What makes a better nanobody against RsfS

The target is the bacterial ribosomal silencing factor RsfS: MLEGYELAKKITELMLEKKAFDIKIIDLKGQNSSFDFFVLATGSVDQHIKTIADFVAKALSKLGVKPAGSEGKSNLNWVLLDYSEVIVHIFDPESREFYKLEKLFDDCVIEDIEEPEIA

The starting nanobody, numbered sequentially along the chain, is: QVQLQESGGGLVQAGDSLRLSCTTSGSTFSELNYGWFRQAPGEEREFGASISKLGIPLYADSVKGRFTISRDNAKNTVYLQMNSLKAEDTAVYYCAASDPPIVRNPEGVEYWGQGTQVTVSS

All structures and binding effects here are computed, and only experiments could confirm them.

Trial 1. R104F is predicted to be strongly deleterious. In the parent sequence, Arg104 of CDR3 hydrogen-bonds to the backbone of target Tyr99 and rests against target Lys103 and Leu104. Phenylalanine cannot donate that bond, which may matter here, but the variant has no reliable pose to show what the ring does instead.

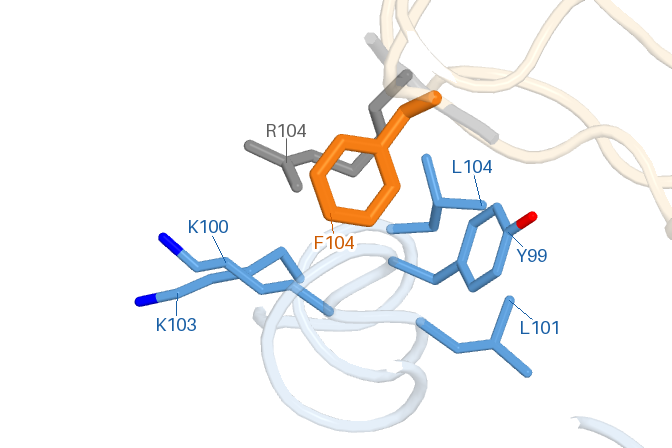
R104F near target Tyr99, Lys103 and Leu104, with the old side chain gray, the new one orange and target residues blue. Dashes in these pictures mark polar contacts in a single prediction; the text goes by what most predictions agree on, which may be fewer bonds.

Trial 2. With L54F, predicted binding is much weaker. Leu54 of CDR2 lies along target Gly69, Ser70 and Glu71, and its backbone hydrogen-bonds to Glu71. The variant cannot be placed with confidence; perhaps a rigid ring fits this strand less well than leucine.

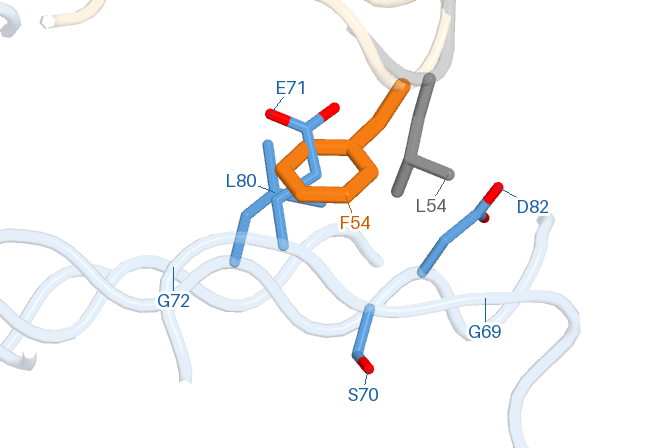
L54F overlaid on the parent's pose, beside target Gly69, Ser70 and Glu71.

Trial 3. G55E/V103P/R104F is expected to hurt badly, and it yields no dependable pose. Gly55 of CDR2 only grazes target Glu71, so a glutamate there could bring repulsion. Proline may distort CDR3 where Val103 meets target Trp78, Tyr99 and Leu101. R104F alone already gives a large predicted loss, so the other two substitutions cannot be judged.

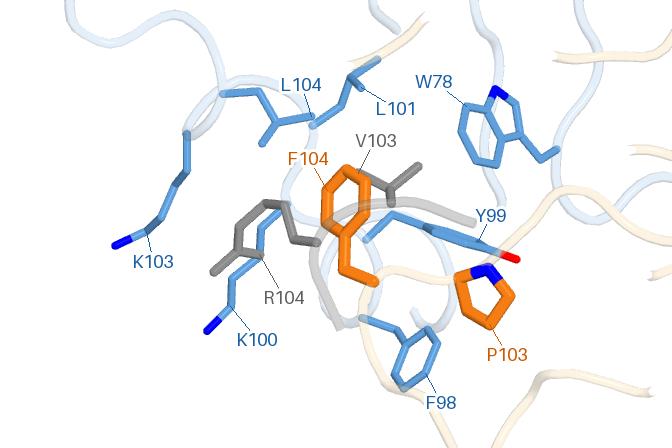
V103P and R104F among target Trp78, Tyr99, Leu101 and Leu104.

Trial 4. P100D makes the nanobody far less likely to bind, by the model. Pro100 of CDR3 makes only glancing contact with target Tyr99, and the variant's placement is uncertain. The contacts do not explain the loss, though proline's rigid ring may help shape this loop.

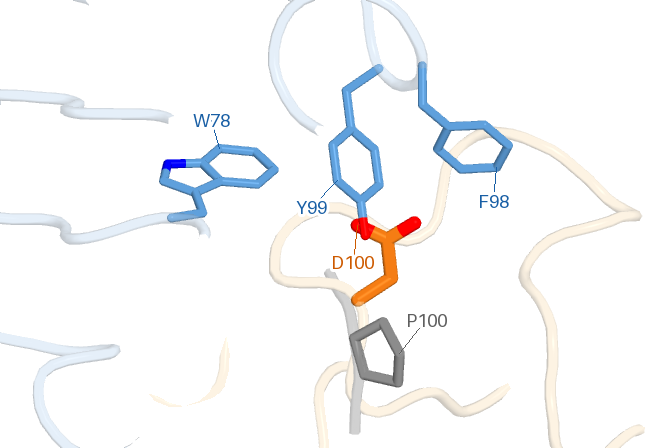
P100D superposed on the parent's pose, near target Trp78, Phe98 and Tyr99.

Trial 5. K53Q/R104F/N105L is predicted to stabilize the complex and becomes the parent sequence. In CDR2, Gln53 lies against target Glu71, where Lys53 made a backbone hydrogen bond. In CDR3, Arg104 and Asn105 give up their bonds to the backbone of target Tyr99 and Phe98. Instead, Phe104 meets target Trp78, Tyr99, Leu101 and Leu104, while Leu105 covers target Phe98 and Tyr99.

Nearby, binder Pro100 gains contact with target Trp78 and Tyr99, and binder Pro101 with target Leu80. Binder Leu58 and Val103 each lose a contact, and Lys64 loses a hydrogen bond. Burying more of the target's nonpolar surface plausibly outweighs these losses. The credit belongs to the combination, since R104F alone is predicted to hurt.

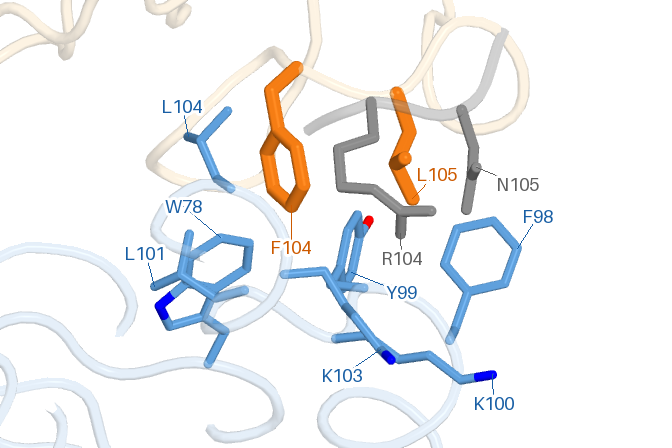
R104F and N105L with target Trp78, Phe98, Tyr99, Leu101 and Leu104.

Trial 6. F104I is expected to hurt. Isoleucine keeps the contacts with target Tyr99, Leu101 and Leu104 but no longer reaches target Trp78. Both side chains are hydrophobic, so in this parent the longer, flat ring seems to fill the site better.

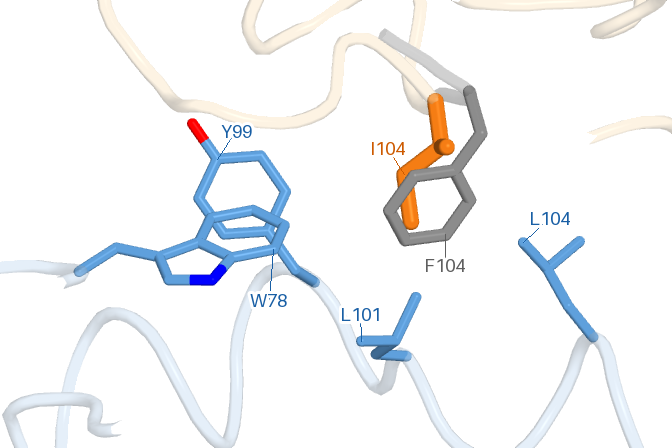
F104I amid target Trp78, Tyr99, Leu101 and Leu104.

Trial 7. N33D is predicted to destabilize the complex severely. Asn33 of CDR1 hardly contacts target Glu71, but aspartate puts a negative charge close to that carboxylate, and repulsion is a likely cause. CDR3 also loosens: binder Pro100 loses its packing with target Trp78 and Tyr99, and binder Ile102 with target Leu101.

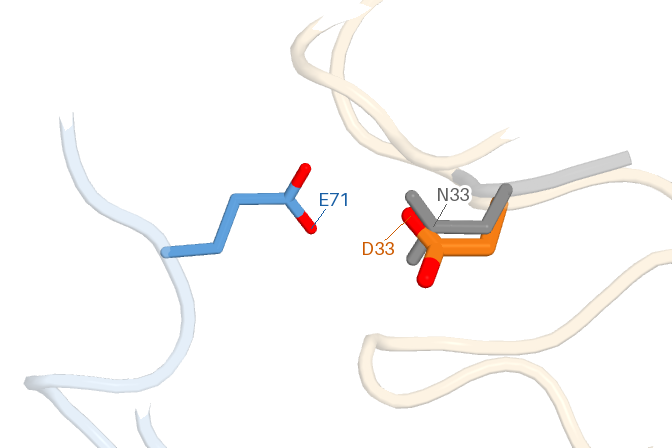
N33D next to target Glu71.

Trial 8. Predicted binding is far weaker with S52N/I56W/L58F, all in CDR2. In the parent, Ser52 hydrogen-bonds to target Glu71, Ile56 sits against target Phe35, Leu80, Asp82 and Ile87, and Leu58 touches target Phe35, Phe38 and Phe105. All three replacements are larger and may overfill the site. With no trustworthy pose and no separate tests, none can be singled out.

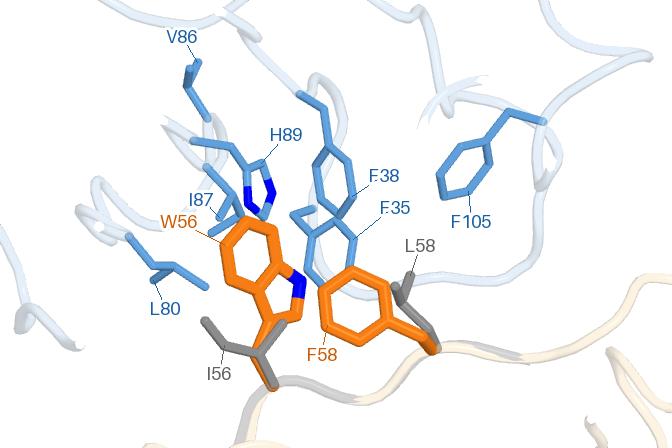
I56W and L58F overlaid on the parent's pose, with target Phe35, Phe38, Leu80, Ile87 and Phe105.

Trial 9. L54Y is predicted to be highly deleterious. As with phenylalanine, the model finds no convincing arrangement once the leucine against target Gly69, Ser70 and Glu71 is replaced. Tyrosine's hydroxyl offers no rescue, which suggests that the ring's size or shape is the problem.

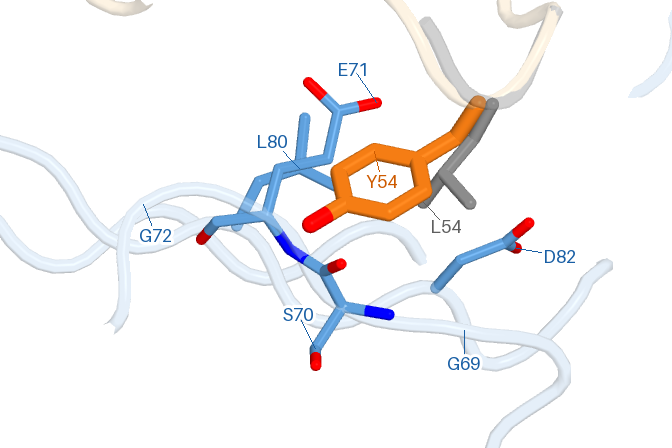
L54Y superposed on the parent's pose, along target Gly69, Ser70 and Glu71.

Trial 10. P100G is expected to hurt considerably. In this parent, Pro100 nestles against target Trp78 and Tyr99, whereas glycine merely brushes Tyr99. Removing the side chain gives up that packing and probably makes CDR3 more flexible as well.

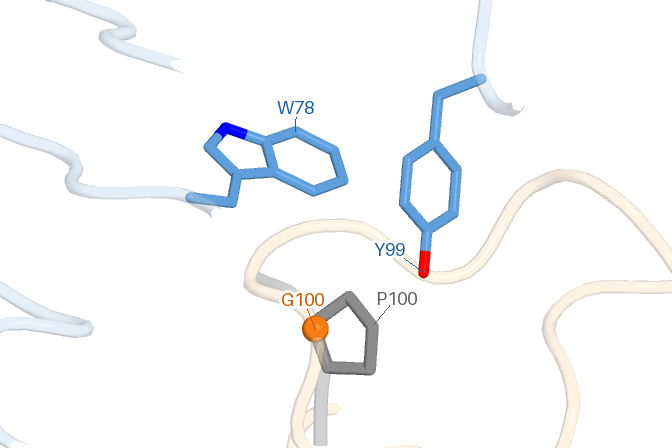
P100G beside target Trp78 and Tyr99.

Trial 11. The P101L variant is much less likely to bind, by the model. Pro101 of CDR3 fits against target Glu71, Trp78 and Leu80. Leucine is also nonpolar, but it is bulkier and does not constrain the backbone. Either difference could matter, and the pose is too uncertain to tell which.

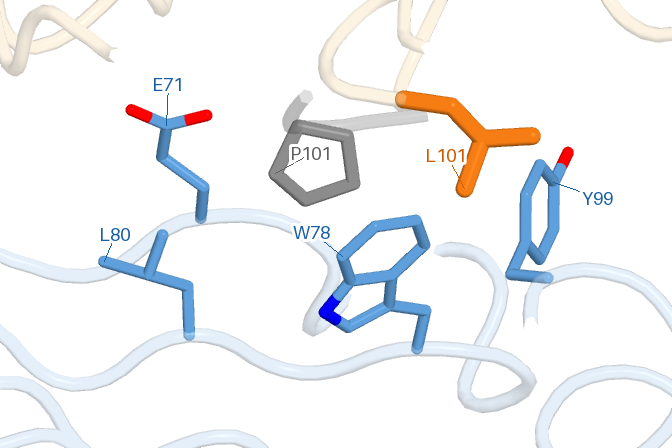
P101L overlaid on the parent's pose, near target Glu71, Trp78 and Leu80.

Trial 12. L58I is predicted to be beneficial and is carried forward. Both isomers touch target Phe35, Phe38 and Phe105, so the contacts do not account for the gain. Isoleucine branches closer to the backbone, which might fit these rings more snugly or steady this part of CDR2.

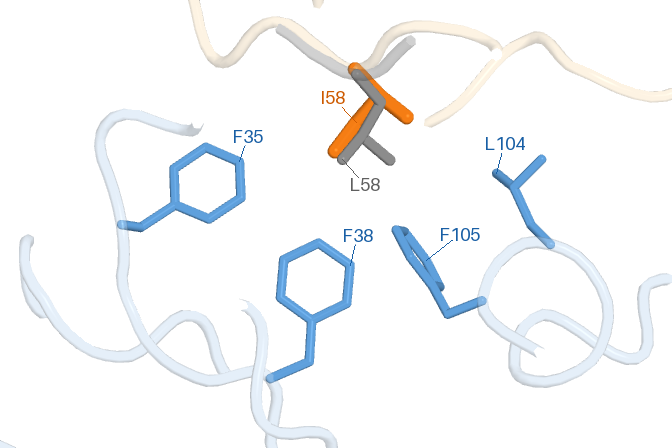
L58I against target Phe35, Phe38 and Phe105.

Trial 13. With P100D, predicted binding is stronger, and the substitution joins the parent sequence. Asp100 keeps proline's packing on target Trp78 and Tyr99 and adds hydrogen bonds to target Asn77 and Tyr99, although binder Asp99 loses one to target Asn75.

The same substitution is strongly unfavorable in trial 4, so proline's rigidity cannot be essential in every setting. The substitutions adopted since then may bring this position close enough to the target for a carboxylate to find partners.

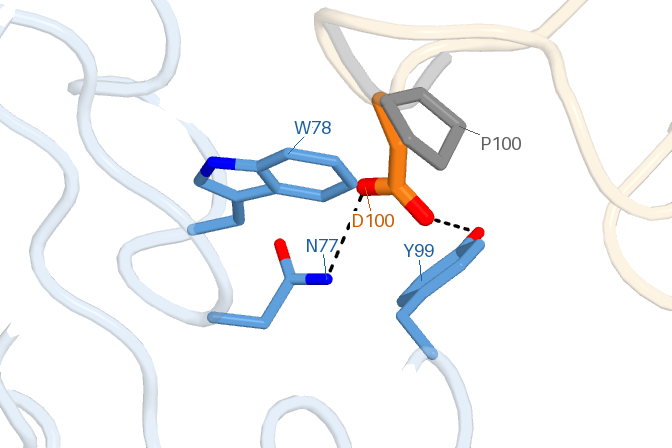
P100D with target Asn77, Trp78 and Tyr99.

Trial 14. I58L/S98Q/D99R is predicted to destabilize the complex greatly. Leu58 keeps target Phe38 and Phe105 but trades target Phe35 for Leu104. In CDR3, binder positions 98 and 99 only skim target Tyr99 and Asn75, respectively, both before and after.

Their neighbors shift, however. Binder Asp100 loses its hydrogen bond and packing with target Tyr99 and bonds to target Asn75. Binder Pro101 leaves target Leu80 and, with binder Val103, gains contact with target Tyr99. Undoing L58I probably costs something, and the charge reversal may disturb the loop, but their shares cannot be separated.

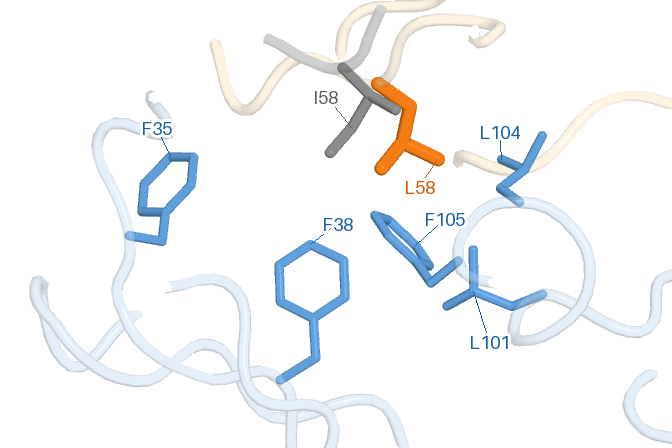
I58L among target Phe35, Phe38, Leu104 and Phe105.

Trial 15. L54F is expected to hurt a great deal, as in trial 2. Phe54 keeps the backbone hydrogen bond and packing with target Glu71 but loses target Gly69 and Ser70. Binder Gln53 also loses a backbone bond to target Glu71, and binder Asp100 its bond to target Asn77. New salt bridges from binder Asp99 and Asp100 to target Lys73 do not compensate, suggesting that close fit along the strand matters more.

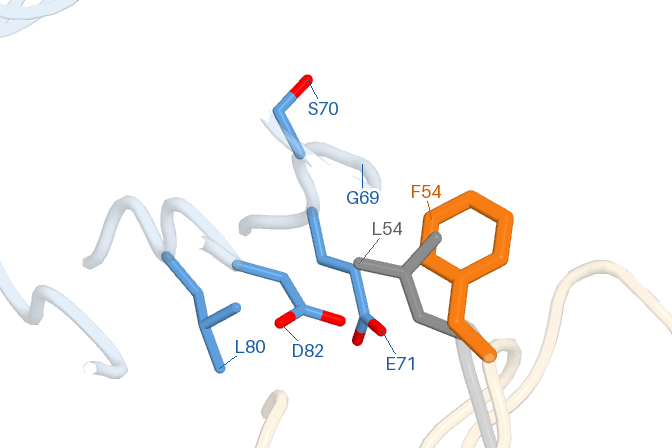
L54F beside target Gly69, Ser70 and Glu71.

The best design comes from trial 13 and carries K53Q/L58I/P100D/R104F/N105L. Its modelled interface is confident, and its predicted binding is much stronger than that of the starting nanobody.

Its sequence is: QVQLQESGGGLVQAGDSLRLSCTTSGSTFSELNYGWFRQAPGEEREFGASISQLGIPIYADSVKGRFTISRDNAKNTVYLQMNSLKAEDTAVYYCAASDDPIVFLPEGVEYWGQGTQVTVSS

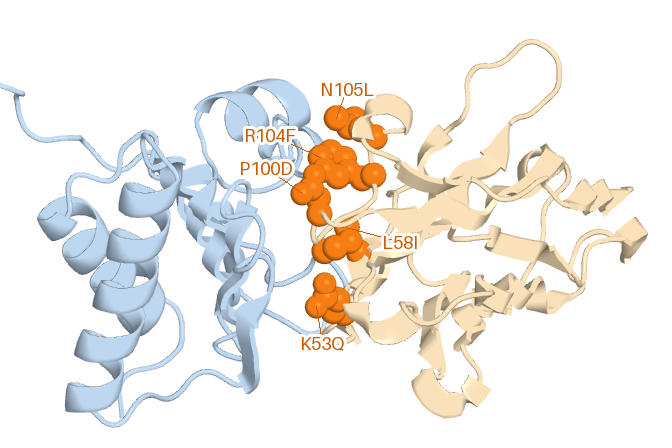
The final complex, with the target pale blue, the binder pale orange and side chains that differ from the start as orange spheres.

Against RsfS, the predictions favor nonpolar coverage by well-fitted side chains, with a few hydrogen bonds alongside. In CDR2, they favor aliphatic residues: Leu54 along target Gly69 to Glu71, Ile56 against target Phe35, Leu80 and Ile87, and Ile58 against target Phe35, Phe38 and Phe105. Binder Ser52 and the backbone of Gln53 and Leu54 supply hydrogen bonds to target Glu71.

In CDR3, Pro101 and Ile102 cover target Trp78, while the aromatic Phe104 and aliphatic Leu105 together cover target Phe98, Tyr99, Leu101 and Leu104. That pair is favored as introduced, together with Gln53. With these and Ile58 in place, position 100 does best with an aspartate that bonds to target Asn77 and Tyr99.

The predictions argue against aromatic rings at binder position 54, enlarging positions 52, 56 and 58 together, and a negative charge at position 33 beside target Glu71. They also disfavor glycine at binder position 100, leucine at 101 and isoleucine at 104. R104F and P100D are both predicted to hurt the starting sequence, yet both appear in the best design, so a rejected substitution can deserve another test once its surroundings change.